Q: The target is tubulin-specific chaperone A from Hymenostomatida: MDPVLKQLKIKSGAVKRLQKEYVCYQLEEQKQKEKLEQMKQQGVDDYEIKKMTEFLEETQAVFPGCRTRLQDTLNEFTSWMNENGDNLAIKDTQEKTEAEDIIQQATQFLEQLNALN

The starting minibinder is: SSLSEEQKEIIKRMISLLKEVRKGGRSEEEDKNELEEILDEVPDEEFAVFLLLFIGLMKASDEELEEVYESVVNQ

In silico complex, binder last:
Amino acid sequence: MDPVLKQLKIKSGAVKRLQKEYVCYQLEEQKQKEKLEQMKQQGVDDYEIKKMTEFLEETQAVFPGCRTRLQDTLNEFTSWMNENGDNLAIKDTQEKTEAEDIIQQATQFLEQLNALN
Amino acid sequence: SSLSEEQKEIIKRMISLLKEVRKGGRSEEEDKNELEEILDEVPDEEFAVFLLLFIGLMKASDEELEEVYESVVNQ
């Protein structure tokens, strides 16, 4: 595999993985919120509620880092594409078309996340 | 504007996963793996749209999830 094509696949895959990672943490957060609400309605001991609340807060604390890593990785990939997108190994390939879609989709994803506050 | 059959299937699987998550009793690894399997079926050009849709569905009430599911199944 040509080194430029290999880099294209690595960088586009990294952006997709970071987006999936973010959504997986959101699913974990949602599960913890629902568990916490069930515990409160069932009258679970205050100490156990405190432990679950701390668990939820730990999960919530990962989101700023996840957003930063995704933004940084997207910026790096976008810059790399500006410099290398006309390379003959990738210029007219399906892989480049898919990578451009990934960049556009990840940009939209981050814009929507930032708008949600 | 209209959903393809493949898009409808992805949405139904997302809602089914969320219903299982809300029941509880499954491990975090099981739920993560199923979400990743669903997302692997999403074309790259729709990837962010489906991720944002899933985030929205996570916030929906049980009643709203059922309404979306029935809407997708019936049209």
């Amino acid at each position: 595999m040509d080194p430029v094509l290999k880099q294209l696949k690595i960088k586009s895959g990294a952006v997709k993985r970071l987006q999936k990672e973010y959504v997986c943490y959101q699913l974990e957060e949602q599960k913890q919120k629902e568990k916490l609400e069930q515990m409160k309605q069932q009258g679970v001991d205050d100490y156990e509620i405190k432990k679950m609340t701390e668990f939820l807060e730990e999960t919530q604390a990962v989101f700023p880092g996840c957003r930063t890593r995704l933004q940084d990785t997207l910026n790096e990939f976008t810059s790399w594409m500006n410099e290398n997108g006309d390379n003959l190994a990738i210029k007219d390939t399906q892989e480049k078309t898919e990578a451009e879609d990934i960049i556009q989709q990840a940009t939209q994803f981050l814009e929507q996340l930032n708008a949600l506050n | 504007s209209s959903l393809s059959e493949e898009q409808k299937e992805i949405i139904k699987r997302m809602i089914s996963l969320l219903k299982e998550v809300r029941k509880g009793g499954r491990s975090e690894e099981e739920d993560k793996n199923e979400l990743e399997e669903i997302l692997d079926e999403v074309p790259d050009e729709e990837f962010a749209v489906f991720l944002l849709l899933f985030i929205g569905l996570m916030k929906a009430s049980d009643e709203e999830l059922e309404e979306v599911y029935e809407s997708v199944v019936n049209q």

A: Every structure and outcome here comes from computation rather than laboratory measurement.

Q: The first trial is Asp44Arg + Phe47Gln. The binder's loop residue Asp44 forms a salt bridge with target Lys16, and Phe47, in helix 3, lies against target Lys16, Gln19 and Lys20. Is this expected to enhance or reduce affinity?

A: To reduce it greatly, leaving no reliable binding pose. Arginine may repel target Lys16, while glutamine probably gives up aromatic packing. The starting design remains the template.

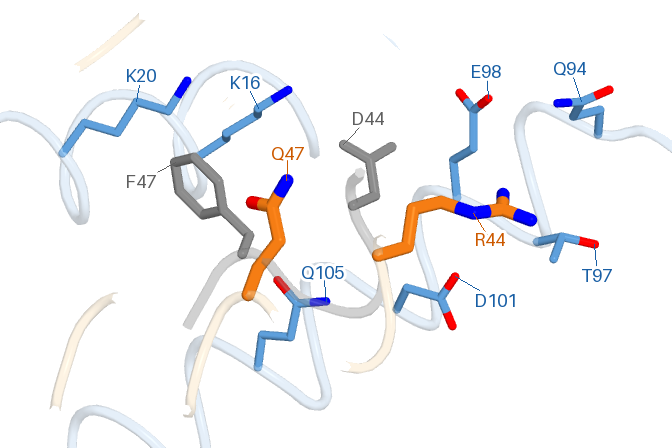
Asp44Arg + Phe47Gln near target Lys16, Lys20 and Glu98, with old side chains gray, new ones orange and target residues blue. Dashes in these pictures mark polar contacts in a single prediction; the discussion ignores those that don't recur across predictions.

Q: Asp44 also sits near target Glu98, and its neighbor Glu45 touches target Asp101. Does Asp44Glu + Glu45Ile bring stronger predicted binding?

A: No, it weakens. Glu44 keeps the salt bridge but presses against target Glu98, possibly adding repulsion, and Ile45 loses the Asp101 contact.

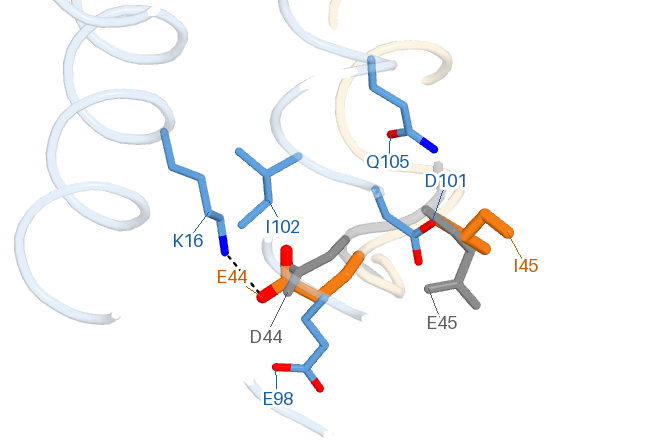
Asp44Glu + Glu45Ile beside target Lys16, Glu98 and Asp101.

Q: Leu52, in helix 3, rests on target Phe109 and Gln112. Any predicted penalty from Leu52Ile?

A: Yes, a penalty. Isoleucine touches the same residues, so the contacts offer no explanation.

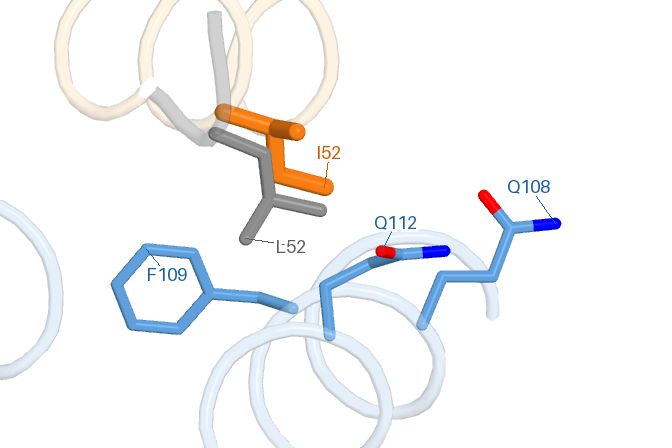
Leu52Ile with target Phe109 and Gln112.

Q: Ala48, in helix 3, touches target Gln105 and Phe109. True or false: Ala48Ser changes predicted binding very little.

A: False; it improves. Serine keeps those contacts and adds hydrogen bonds to target Gln19 and the Gln105 backbone. A small hydroxyl probably suits this partly polar spot. This becomes the template.

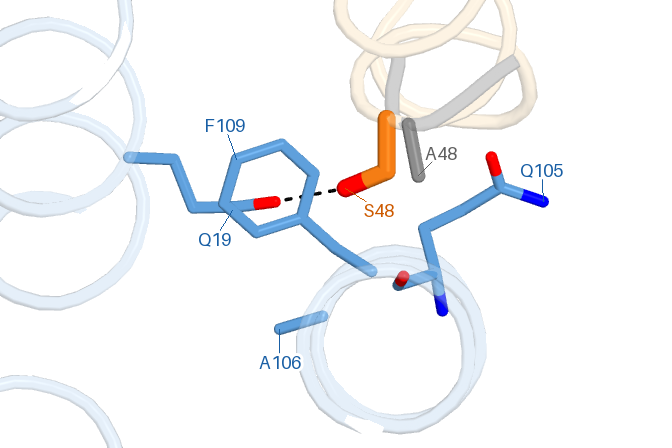
Ala48Ser among target Gln19, Gln105 and Phe109.

Q: Glu36, in helix 2, grazes target Cys24, and the loop's Glu46 grazes target Gln105. Which way does predicted affinity move with Glu36Asp + Glu46Ile?

A: It stays about level, so the template stands. Asp36 gains a salt bridge with target Lys20, Ile46 remains peripheral, and binder Phe54 loses contact with target Leu27. The changes may cancel.

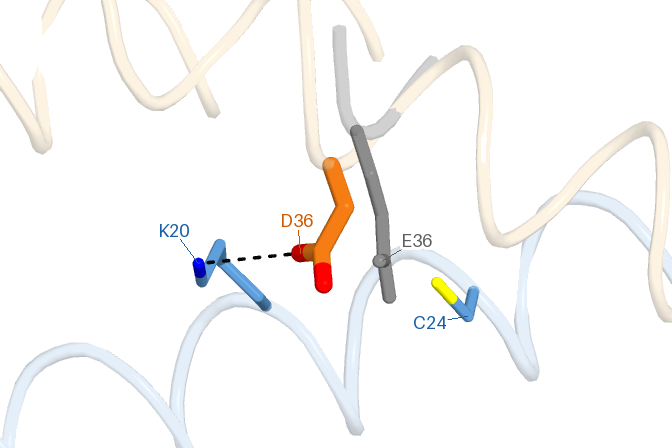
Glu36Asp near target Lys20 and Cys24.

Q: Asp31, in helix 2, pairs with target Lys31, and Ile55, in helix 3, contacts target Val23 and Gln26. Would Asp31Lys + Ile55Pro be worth keeping?

A: No, predicted binding declines sharply, with no dependable pose. Lysine would face a like charge, and proline probably disrupts the helix; either could be responsible.

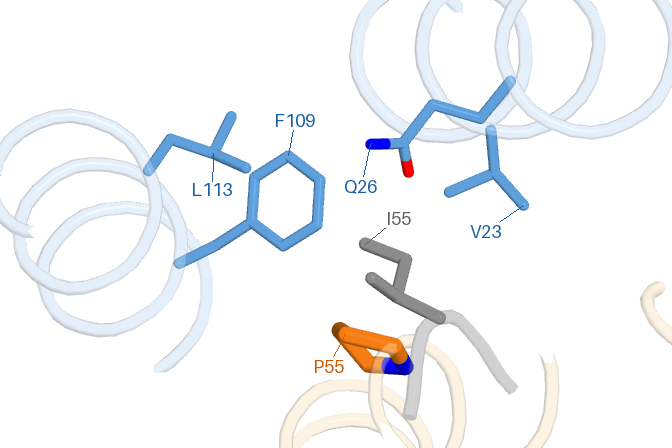
Ile55Pro near target Val23 and Gln26, with the variant laid onto the earlier design's pose.

Q: Leu51, in helix 3, touches target Gln19, Val23 and Phe109, sharing Val23 with Ile55. Is Leu51Ser + Ile55Val expected to enhance or reduce affinity?

A: To reduce it. Ser51 retains only target Phe109 and Val55 only target Gln26. Both seem too short to cover the hydrophobic Val23.

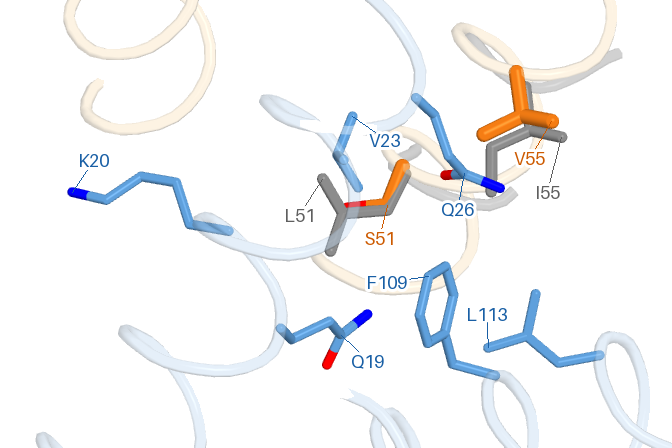
Leu51Ser + Ile55Val around target Val23, Gln26 and Phe109.

Q: Leu35, in helix 2, lies against target Cys24. Does Leu35Phe strengthen predicted binding?

A: No, it roughly matches the template, which stays. The ring also reaches target Val23, but binder Asp40 and Phe47 lose their hold on target Lys20, perhaps offsetting that gain.

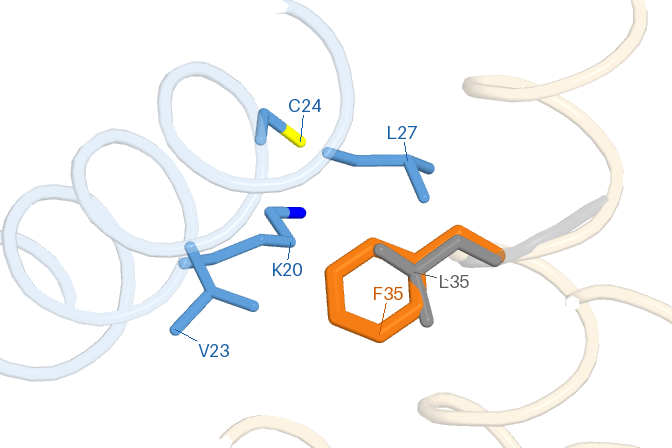
Leu35Phe beside target Val23 and Cys24.

Q: Val21, in helix 1, contacts target Leu27 and Lys31. Any predicted penalty from Val21Asn?

A: Yes, a large one. Asparagine keeps Lys31 but loses Leu27. This lone mutation suggests that target Leu27 needs a nonpolar partner here.

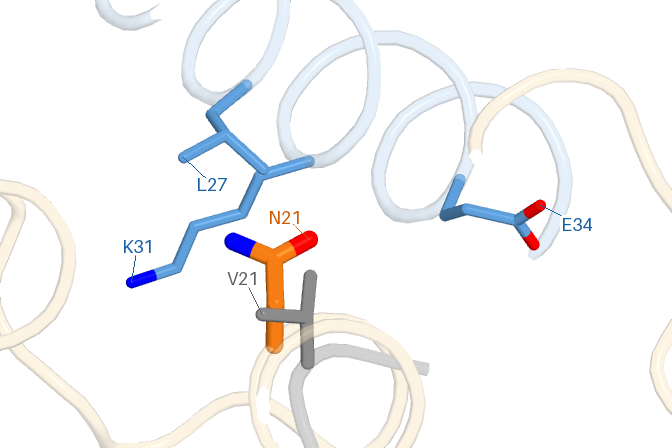
Val21Asn near target Leu27 and Lys31.

Q: The binder's Glu28, in helix 2, sits close to the target's own Glu28, and Leu51 spans target Gln19, Val23 and Phe109. True or false: Glu28Val + Leu51Tyr changes predicted binding very little.

A: False; it deteriorates badly. Val28 touches target Glu28 and Lys31, while Tyr51 trades target Phe109 for Lys20. Binder Phe47 and Ile55 both lose contacts, so tyrosine may crowd its neighbors, though valine could contribute.

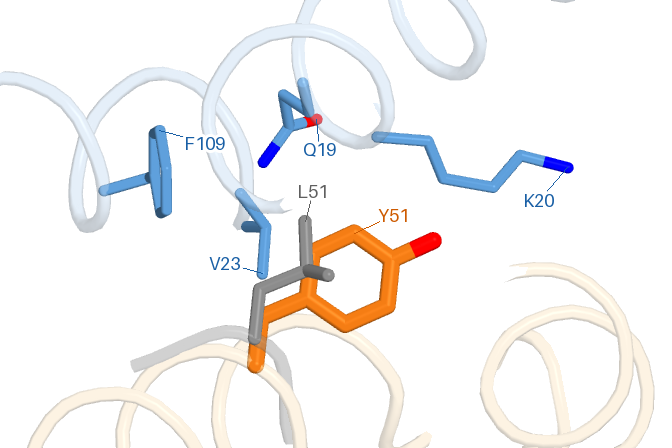
Leu51Tyr among target Gln19, Lys20, Val23 and Phe109.

Q: Glu45 touches target Asp101 and has a backbone hydrogen bond with target Gln105. Where does predicted affinity go with Glu45Ser + Leu51Val?

A: Downward. Ser45 only brushes the target, and Val51 no longer reaches target Gln19. Shortening Leu51 is a plausible cause, but the pair cannot isolate it.

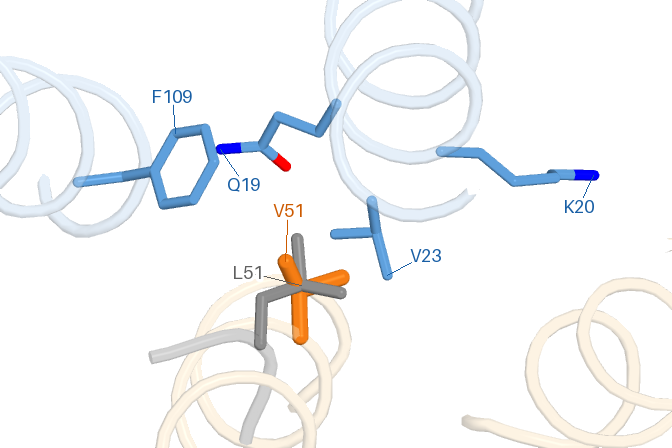
Leu51Val with target Gln19, Val23 and Phe109.

Q: Binder Glu28 faces target Glu28, and Asp44 lies between target Lys16 and Glu98. Would Glu28Thr + Asp44Asn be worth keeping?

A: Yes, predicted binding improves, making this the template. Thr28 rests against target Glu28, and Asn44 hydrogen-bonds to target Lys16, although binder Ser48 loses its bond to target Gln19. Both mutations remove a negative charge near another, so together they probably ease repulsion.

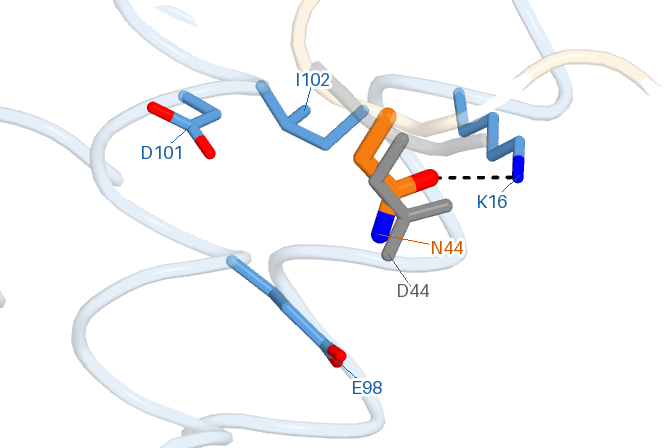
Asp44Asn near target Lys16, Glu98 and Ile102.

Q: Leu52 still meets target Phe109 and Gln112, while Met58, in helix 3, touches target Gln26 and Leu27. Is Leu52Ile + Met58Ala expected to enhance or reduce affinity?

A: Neither, and the template stays. Ile52 keeps its partners, and Ala58 swaps methionine's packing for a backbone hydrogen bond with target Gln30. The long side chain may be dispensable.

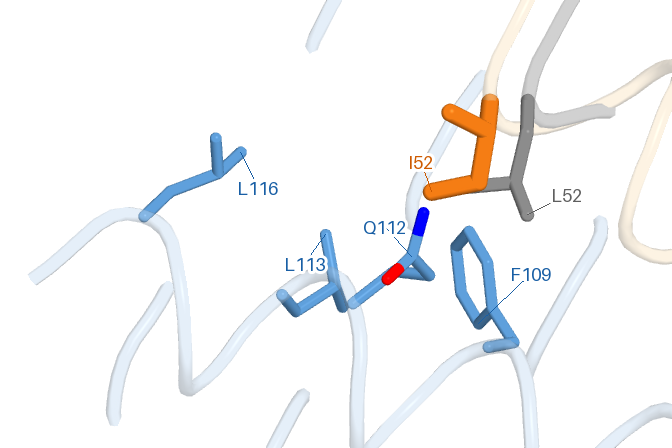
Leu52Ile beside target Phe109, Gln112 and Leu113.

Q: Asp31 forms its salt bridge with target Lys31, and Leu35 now touches target Cys24 and Leu27. Does Asp31Asn + Leu35Glu bring stronger predicted binding?

A: No, it weakens. Asn31 loses the bridge. Glu35 hydrogen-bonds to the target's Cys24 backbone, but places a charge against Val23 and Leu27, which is probably costly.

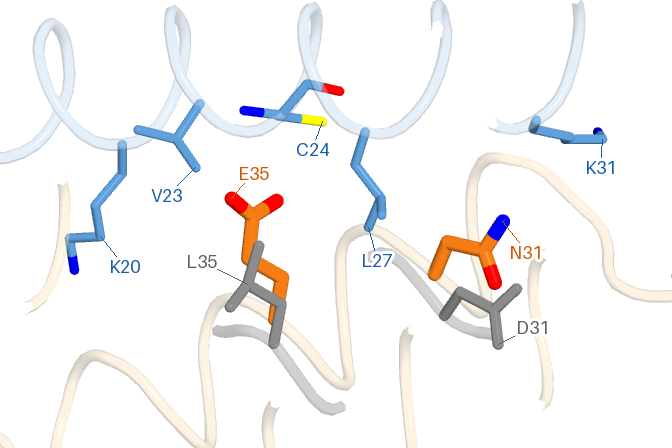
Leu35Glu + Asp31Asn along target Val23, Cys24, Leu27 and Lys31.

Q: Glu45 remains near target Asp101, and Leu52 on target Phe109 and Gln112. Any predicted penalty from Glu45Ser + Leu52Ile?

A: None; it's a bonus, and this becomes the template. Ser45 keeps the backbone bond with target Gln105, Ile52 keeps its contacts, and binder Thr28 and Asn44 gain hydrogen bonds to target Lys31 and the Glu98 backbone, respectively. Less repulsion from Asp101 may help. Both mutations appeared in earlier losing trials, however, so context seems to matter.

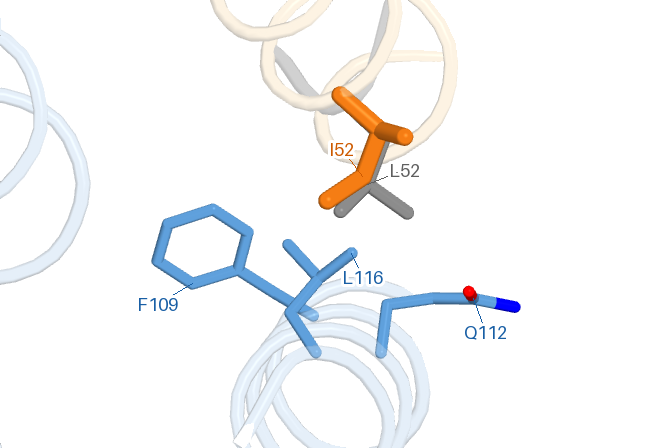
Leu52Ile against target Phe109 and Gln112.

Q: Leu18, in helix 1, just reaches target Leu27, and Leu35 covers target Cys24 and Leu27. True or false: Leu18Ser + Leu35Lys changes predicted binding very little.

A: False; it deteriorates severely, and no trustworthy pose emerges. Lysine would bring charge to a hydrophobic patch, and losing Leu18 might loosen the binder's own core.

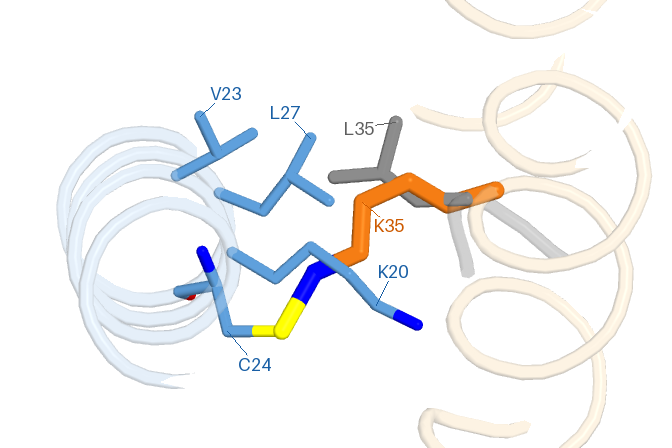
Leu35Lys near target Val23, Cys24 and Leu27.

Q: Asp31 pairs with target Lys31, while its helix 2 neighbor Lys32 touches target Cys24 and pairs with target Glu28. Which way does predicted affinity move with Asp31Tyr + Lys32Tyr?

A: Steeply downward. Tyr31 finds no stable partner, and Tyr32 shifts to target Lys31 and Glu34. Losing both salt bridges probably unseats this helix.

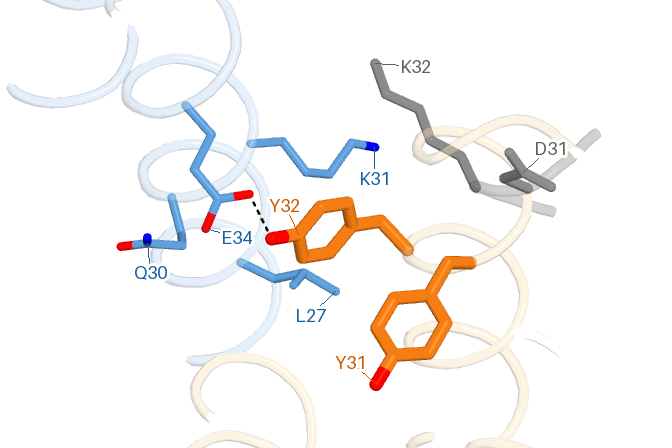
Lys32Tyr + Asp31Tyr near target Lys31 and Glu34, with the old binder laid onto the new pose.

Q: Which design is best overall?

A: The one carrying Glu28Thr + Asp44Asn + Glu45Ser + Ala48Ser + Leu52Ile, predicted to bind far better than the start, with a confidently modelled interface: SSLSEEQKEIIKRMISLLKEVRKGGRSTEEDKNELEEILDEVPNSEFSVFLILFIGLMKASDEELEEVYESVVNQ

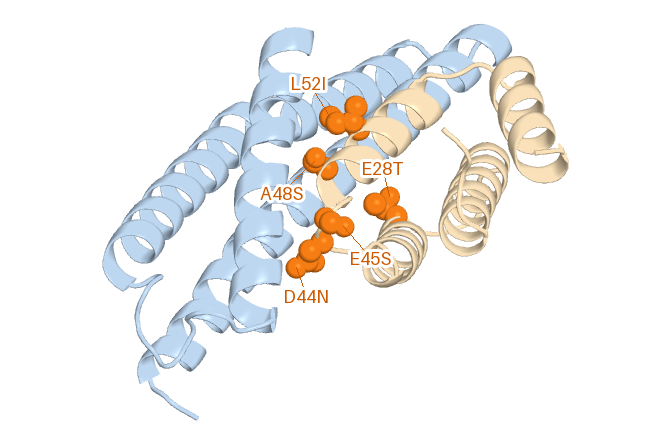
The final complex, with the target pale blue, the binder pale orange and side chains that differ from the start as orange spheres.

Q: What does this target want from a binder?

A: The predictions favor hydrophobic cover for target Val23, Cys24, Leu27 and Phe109: valine at binder position 21, leucine or phenylalanine at 35, leucine at 51 and isoleucine at 55, with Phe47 lying along target Lys16 to Lys20. Whether isoleucine suits position 52 appears to depend on context.

Around that patch, they favor serine at binder position 48, hydrogen-bonding to target Gln105, and small, neutral polar residues at 28, 44 and 45, facing the target's acidic Glu28, Glu98 and Asp101. The modelled interface also retains salt bridges from binder Arg22, Asp31, Lys32 and Asp40 to target Glu34, Lys31, Glu28 and Lys20, respectively.

They disfavor asparagine at binder position 21, charge at 35, smaller or bulkier residues at 51, proline in helix 3 and loss of Asp31. Except for position 21, those warnings come from paired mutations, so individual blame remains an inference.